The binder covered a mostly helical surface on a BLUF domain-containing protein from Thiobacillus, rich in arginine and glutamine and bordered by β-strands. It was a nanobody (VHH) of 114 residues, numbered here sequentially, as is the target. All structures and outcomes below were computed predictions, and none was measured in the lab.

Target sequence: MTERRELLYLSALAGGVSPACVGGIVRHARSRNVGRGIRSVLVFDGWRFCQYFSGSAGALETLAQRLQADARHADFTLLHTGPPSGAPLVALPLVFALCYDAGLDAVAAARGAEALDAFRRLLPQLDASTAEPLLKRVSGF

Starting nanobody: QVQLQESGGGLVQAGGSLRLSCAASGSGVNVNNAGWYRQAPGKQREFVAISDDEGLDYAGSVKGRFTISRDNAKNTVYLQMNSLEPEDTAVYYCNVFQRFKTYWGQGTQVTVSA

Modelled complex:
């Protein structure tokens, strides 16, 4: 399976799970992504996760199944999947960013290509608010 | 499309065993990414077991008692349930994730009496 795909999901931090667990979630996701050739951007706004993935179709299918089974989040919604839609969004196994206020609302309200477009528009705003140089380098691909 | 047919549910006494089956059919179907979930009355559907190319994984409450397996030639996924407890009483659903879509069976009732 060498077909390249991309995937975008949205979920909520599960009830009773502390936001303090996010660091461990990020470390596990980064490690798994290295081993599977997956590149990703994870955005967290204090109560929702939104994550973009790029990788092989097989790797992303296995990842999506595992995400659906993960009890640390709820309301898993696959917003978009498809062939690569343009220049690579990310070159690293995991880029993590915090989103303040309602930045994820536009992404959450959309599906398919519109959701990915909203996500792409959000990332430069996070760079400006978080001063995260890695997001700018990822966007340049 | 993919269709899933569960079987093997029923009534069993605590300490007993059951084997659930989930036969998948449809054009181009496979069971490479398959799982079992369950839903007890008044509760949300919860994860039980998955099988994929990274291996097997189980909910903590069933580890050591339940075993997921598959027969790719028959496009069938199994759940062997041993040492059953009354708390295992639920409708058990299989699922298959293929081509980025989730397919669910209609469920099979498992009832474990004390």
């Amino acid at each position: 399976m060498t077909e390249r795909r991309e995937l975008l999901y949205l979920s909520a931090l599960a009830g009773g799970v502390s936001p303090a667990c996010v660091g461990g979630i990020v470390r596990h996701a980064r490690s798994r992504n290295v081993g599977r050739g997956i590149r990703s951007v994870l955005v967290f706004d204090g109560w929702r996760f939104c994550q973009y993935f790029s990788g092989s179709a097989g790797a992303l299918e296995t990842l999506a199944q595992r995400l659906q089974a993960d009890a640390r989040h709820a309301d898993f919604t696959l917003l978009h999947t498809g062939p690569p839609s343009g220049a690579p969004l990310v070159a690293l196994p995991l880029v993590f960013a915090l989103c303040y206020d309602a930045g994820l609302d536009a992404v959450a309200a959309a599906r398919g290509a519109e959701a990915l477009d909203a996500f792409r528009r959000l990332l430069p705003q996070l760079d400006a608010s978080t001063a995260e140089p890695l997001l700018k380098r990822v966007s340049g691909f | 499309q993919v269709q899933l047919q569960e079987s093997g549910g029923g009534l069993v006494q605590a300490g007993g065993s059951l084997r659930l089956s989930c036969a998948a059919s449809g054009s181009g179907v496979n069971v490479n990414n398959a799982g079992w979930y369950r839903q007890a009355p008044g509760k949300q559907r919860e994860f039980v077991a998955i099988s994929d190319d990274e291996g097997l994984d189980y909910a903590g409450s069933v580890k050591g008692r339940f075993t997921i397996s598959r027969d790719n030639a028959k496009n069938t996924v199994y759940l062997q349930m041993n040492s059953l407890e009354p708390e295992d009483t639920a409708v058990y659903y299989c699922n298959v994730f293929q081509r980025f879509k989730t397919y669910w069976g209609q469920g099979t009732q498992v009832t474990v009496s004390a």

In the starting model, the nanobody's CDR2 lay against target Thr62, Gln65 and Arg66 and reached toward Arg32 and Arg36. CDR3 ran along Glu61, Ala64 and Gln68 and onto the strands. CDR1 hydrogen-bonded to Thr62 and Gln65, and framework Phe47 rested on Ala69. Each variant carried one nanobody mutation and was compared with the parent sequence, the best design up to that point.

Following the mutation of Phe97 to Tyr in CDR3, the complex was predicted to be far less stable. The phenylalanine had packed against target Glu61 and Ala64, whereas the variant could not be placed on the target with confidence. Tyrosine adds only a hydroxyl, so the ring's tip may have lacked room or a partner for a polar group.

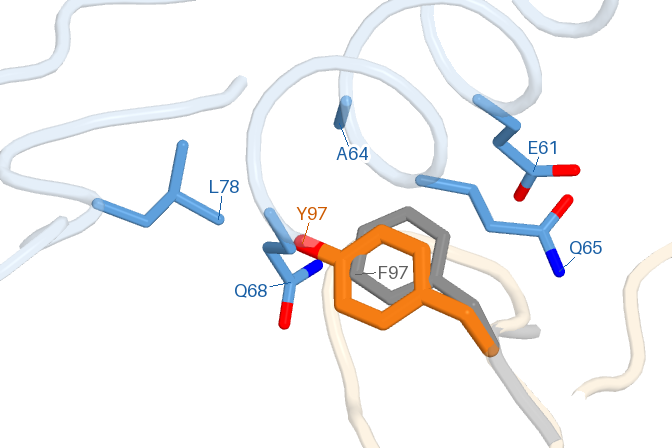
Phe97 to Tyr, laid onto the parent's pose, with the old side chain in gray, the new one in orange and target Glu61, Ala64, Gln65, Gln68 and Leu78 in blue. Each close-up shows one of several predicted models, with close polar atoms joined by dashes; some don't hold up in repeat predictions, and the text doesn't count them.

Changing Arg99 to Glu, also in CDR3, kept predicted binding about steady. Both residues hydrogen-bonded to target Glu61 through their backbone, and nanobody Phe97 picked up a contact with Gln65. Since reversing the charge mattered so little, charge was probably not this position's main contribution. The parent sequence was retained.

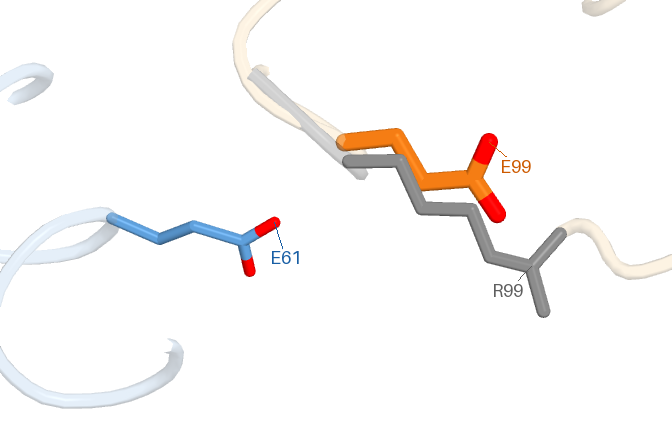
Arg99 to Glu, with target Glu61.

Arg99 to Asn appeared to improve predicted binding, and this variant became the parent sequence. The backbone bond to target Glu61 persisted and Phe97 again reached Gln65, but both had been true with glutamate, so they did not explain the gain. Asparagine tolerates unusual backbone angles and may have suited the shape of the loop.

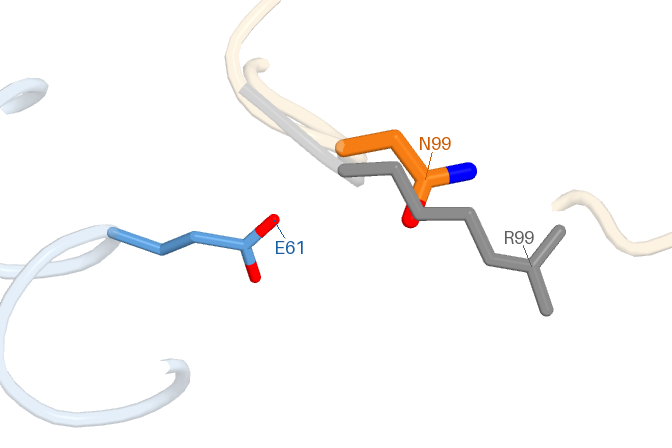
Arg99 to Asn, with target Glu61.

Our model suggested that Asn99 to Thr severely hindered recognition of the target. Threonine kept the backbone bond to target Glu61, but its neighbor Phe100 lost the one it made to the same residue in the parent. Unlike arginine, glutamate and asparagine, threonine branches at its β-carbon, which may have strained the loop. Asn99 stayed.

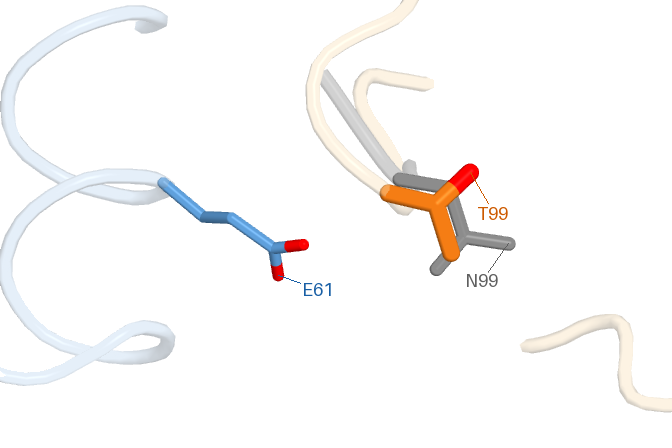
Asn99 to Thr, with target Glu61.

With Ser51 changed to Lys in CDR2, the modelled complex was much less stable. The serine had only grazed target Gln65, yet the variant had no reliable pose. Lost contacts could hardly account for this, and a long, charged side chain may instead have disturbed the loop's own structure.

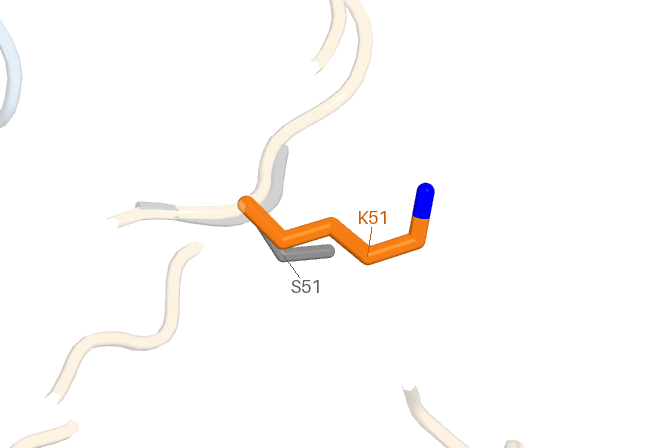
Ser51 to Lys, with no target residue near enough to be drawn.

Further along CDR2, Gly55 to Gln sharply lowered predicted binding. The glycine had lightly touched target Arg66, and with glutamine the model found no convincing placement. Glycine allows tight turns and close approaches, either of which may have been needed to present the neighboring acidic residues to the target.

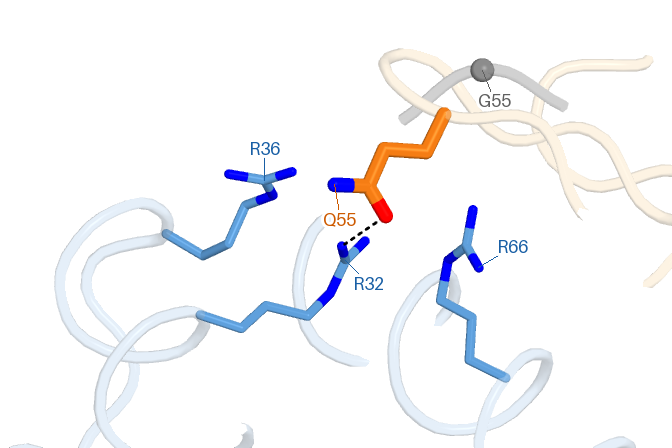
Gly55 to Gln, with target Arg32, Arg36 and Arg66.

Glu54 to Tyr, next door, appeared to impair binding greatly in the prediction. The glutamate had formed salt bridges with target Arg32, Arg36 and Arg66. Tyrosine packed against those arginines and Thr62 but could not pair with their charge, and a new salt bridge from nanobody Asp57 to Arg66 did not make up the loss. This positive patch seemed to need a carboxylate more than a ring.

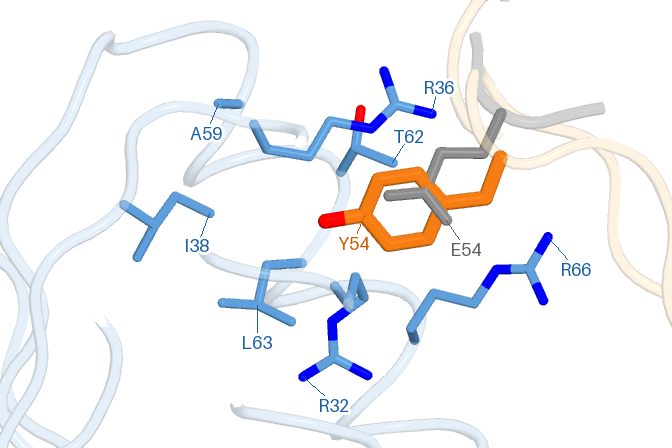
Glu54 to Tyr, with target residues including Arg32, Arg36, Thr62 and Arg66.

The model suggested that Phe100 to Trp in CDR3 strongly hindered recognition. The phenylalanine had nestled between helix and strands, against target Arg5, Leu7, Ala57, Leu60, Glu61 and Thr81, while its backbone bonded to Glu61. The tryptophan variant gave no trustworthy pose, perhaps because its larger ring system did not fit this partly hydrophobic hollow.

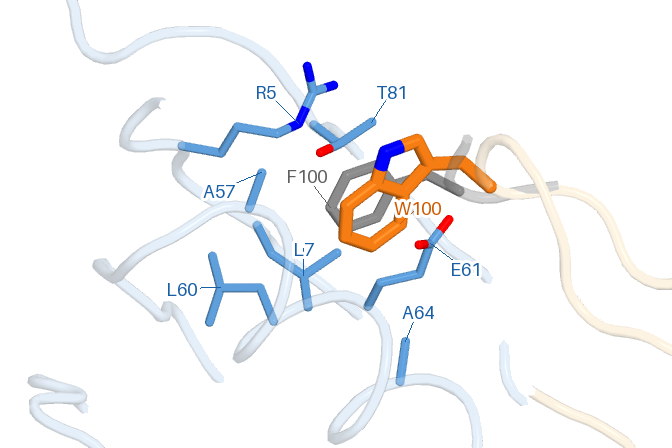
Phe100 to Trp, with target Arg5, Leu7, Ala57, Leu60, Glu61, Ala64 and Thr81.

After Ala34 was mutated to Val in CDR1, the complex was predicted to be more stable, and the mutation joined Asn99 in the parent sequence. The backbone hydrogen bond to target Gln65 was the same before and after, so the contacts gave no reason for the gain. Valine favors an extended backbone and might have steadied this segment.

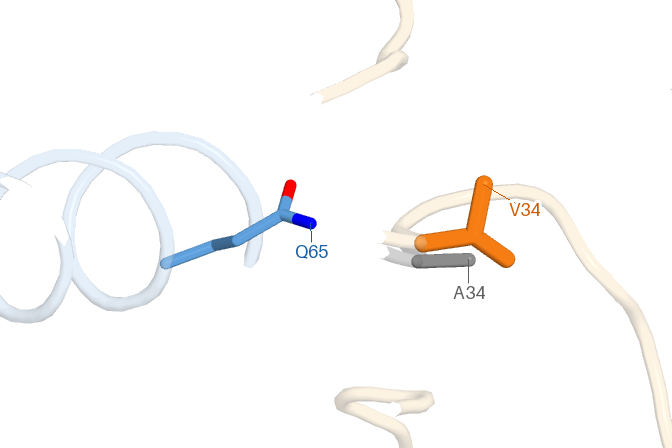
Ala34 to Val, with target Gln65.

Back in CDR3, Phe100 to Gly lowered computed binding by a wide margin. Glycine made no consistent contact with the target, the packing around Leu7 and Leu60 was gone, and the nanobody adopted a different pose. Taken with the tryptophan result, this implied that the phenyl ring anchored the binder and was about the right size for its site.

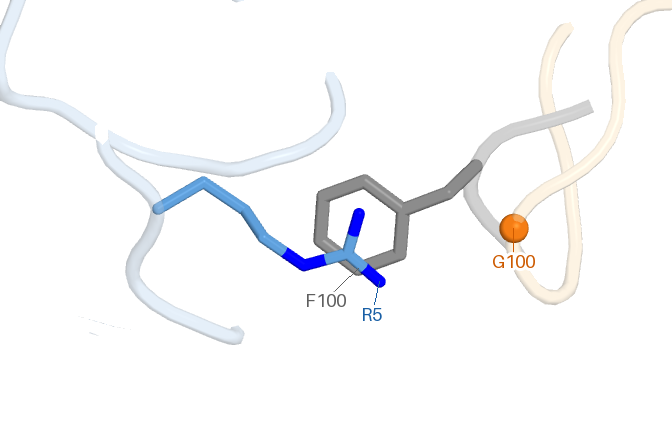
Phe100 to Gly, with the parent laid onto the variant's pose and target Arg5 drawn.

Thr102 to Asn, later in CDR3, appeared to improve modelled binding and was carried into the parent sequence. Both residues hydrogen-bonded to target Gln68, so no new partner explained the difference. Asparagine's amide can both donate and accept hydrogen bonds and reaches a little farther than threonine's hydroxyl, so it may have met the glutamine with better geometry.

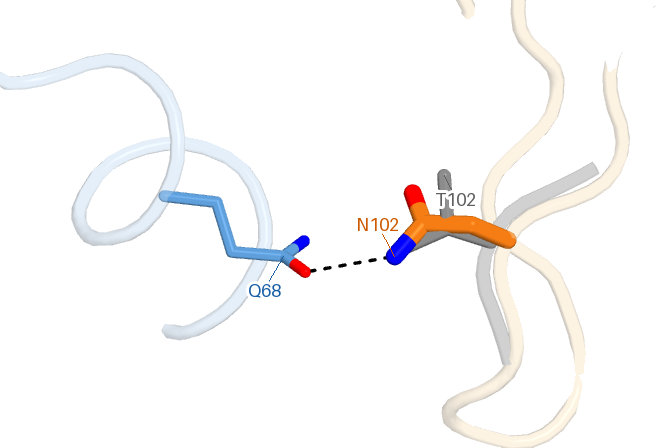
Thr102 to Asn, with target Gln68.

Our model suggested that Asn102 to Tyr greatly hindered recognition. Tyrosine gave up the hydrogen bond to target Gln68, bonded to the backbone of Ala64 instead, and packed on Ala64, Gln68, Phe76 and Leu78. Elsewhere, nanobody Tyr37 bonded to Gln68, Asp53 packed on Thr62 and Asp57 paired with Arg66, but Phe100 lost its backbone bond to Glu61. The bulky ring may have shifted CDR3 at a cost that the added contacts could not repay.

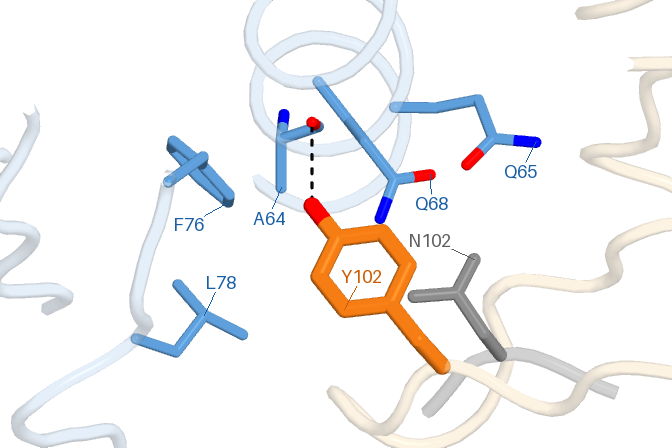
Asn102 to Tyr, with target Ala64, Gln65, Gln68, Phe76 and Leu78.

Following Asp52 to Gly in CDR2, the predicted complex was less stable. The aspartate had packed on target Thr62 and formed a salt bridge with Arg66, while glycine merely brushed Gln65. Nanobody Asp53 also lost its hydrogen bond to Thr62, suggesting that Asp52 both supplied charge and helped position its neighbor.

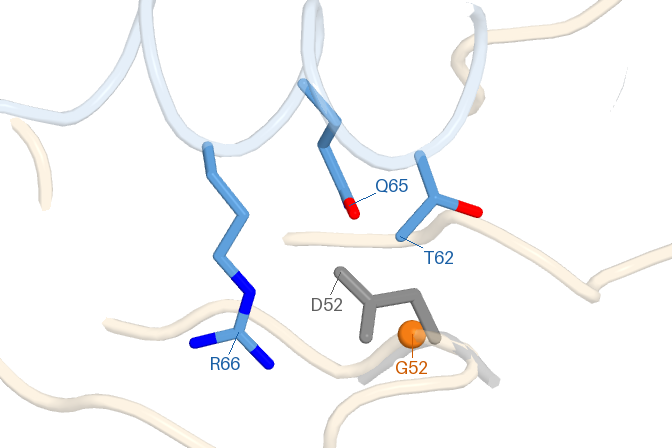
Asp52 to Gly, with target Thr62, Gln65 and Arg66.

At the same position, Asp52 to Glu lowered predicted binding steeply. Glutamate kept the contacts with target Thr62 and Arg66 and added a salt bridge to Arg36, while nanobody Phe97 gained packing on Gln68. However, Asp53 lost its links to Arg36 and Thr62, and Glu54 lost its salt bridge to Arg32. The charge was unchanged, so the extra methylene probably upset the arrangement of the acidic loop.

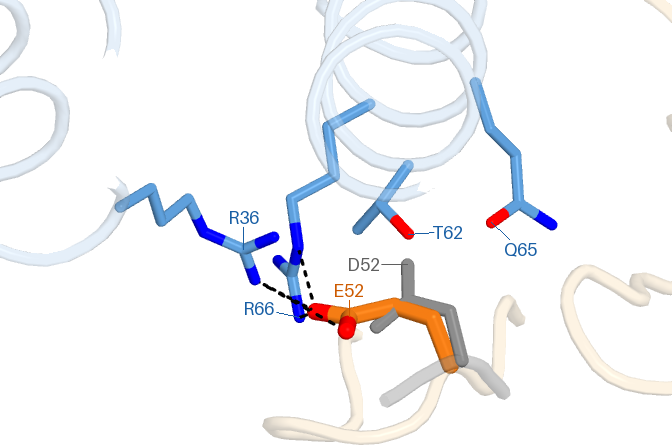
Asp52 to Glu, with target Arg36, Thr62, Gln65 and Arg66.

Asn102 to Asp in CDR3 appeared to impair computed binding severely. The hydrogen bond to target Gln68 gave way to a marginal contact. Aspartate is nearly the same shape as asparagine, but it is charged and its side chain cannot donate a hydrogen bond, and either difference may have been responsible.

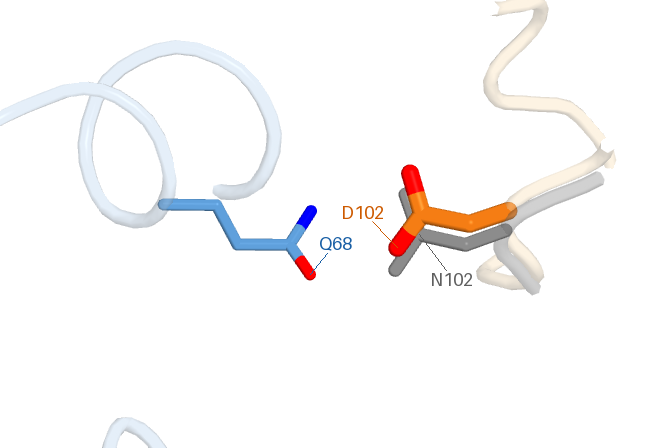
Asn102 to Asp, with target Gln68.

The model suggested that Asn102 to Leu also hindered recognition badly. Where asparagine had bonded to target Gln68, the leucine variant yielded no dependable pose. Leucine is similar in size but nonpolar, which supported the idea that this position needed a small, neutral hydrogen-bonding group. Asn102 was kept.

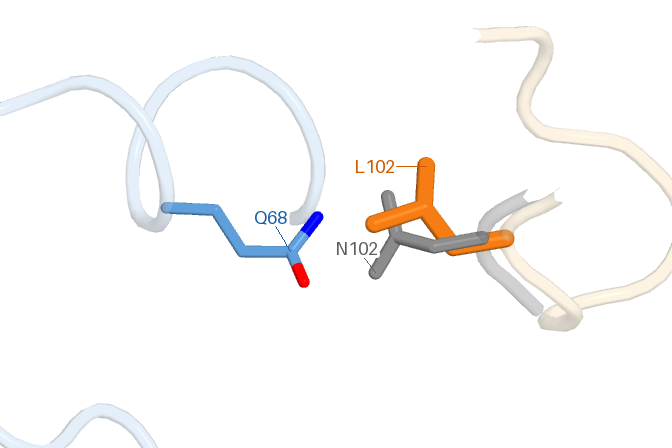
Asn102 to Leu, laid onto the parent's pose, with target Gln68.

The best design overall combined Ala34 to Val, Arg99 to Asn and Thr102 to Asn. It was predicted to bind far better than the starting nanobody, with a confidently modelled interface.

Final nanobody: QVQLQESGGGLVQAGGSLRLSCAASGSGVNVNNVGWYRQAPGKQREFVAISDDEGLDYAGSVKGRFTISRDNAKNTVYLQMNSLEPEDTAVYYCNVFQNFKNYWGQGTQVTVSA

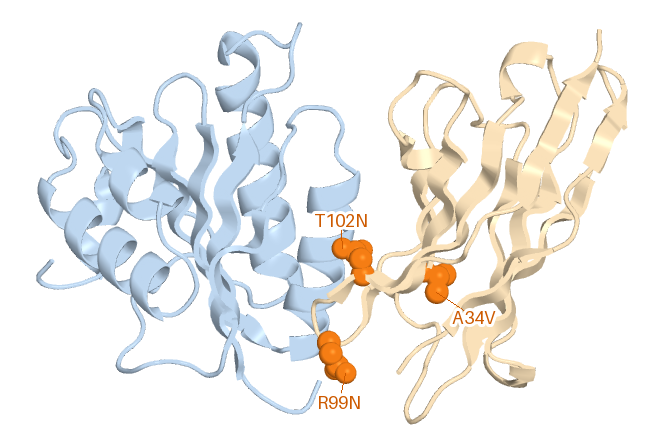
The whole final complex, with the target in pale blue, the nanobody in pale orange and the side chains that differ from the start as orange spheres.

For this target, the predictions favored an acidic CDR2 facing Arg32, Arg36 and Arg66, with a short carboxylate at nanobody position 52 and glutamate at 54. In CDR3 they favored phenylalanine at 97, against target Glu61, Ala64 and Gln65, and at 100, in the hollow by Leu7 and Leu60. Asparagine did best of the residues tried at 99, where the backbone met target Glu61, and at 102, opposite Gln68. Valine was preferred to alanine at 34, where the backbone met Gln65. Nanobody Phe47, Ile50 and Asp53 also contacted the target but were never varied.

The predictions argued against long side chains in place of Ser51 or Gly55, removing or lengthening Asp52, and trading the charge of Glu54 for a ring. They also disfavored a hydroxyl on Phe97, threonine at 99, enlarging or removing the ring at 100, and an acidic, aromatic or purely hydrophobic residue at 102. Modest changes that preserved the existing hydrogen bonds and salt bridges fared better than those that added contacts at their expense.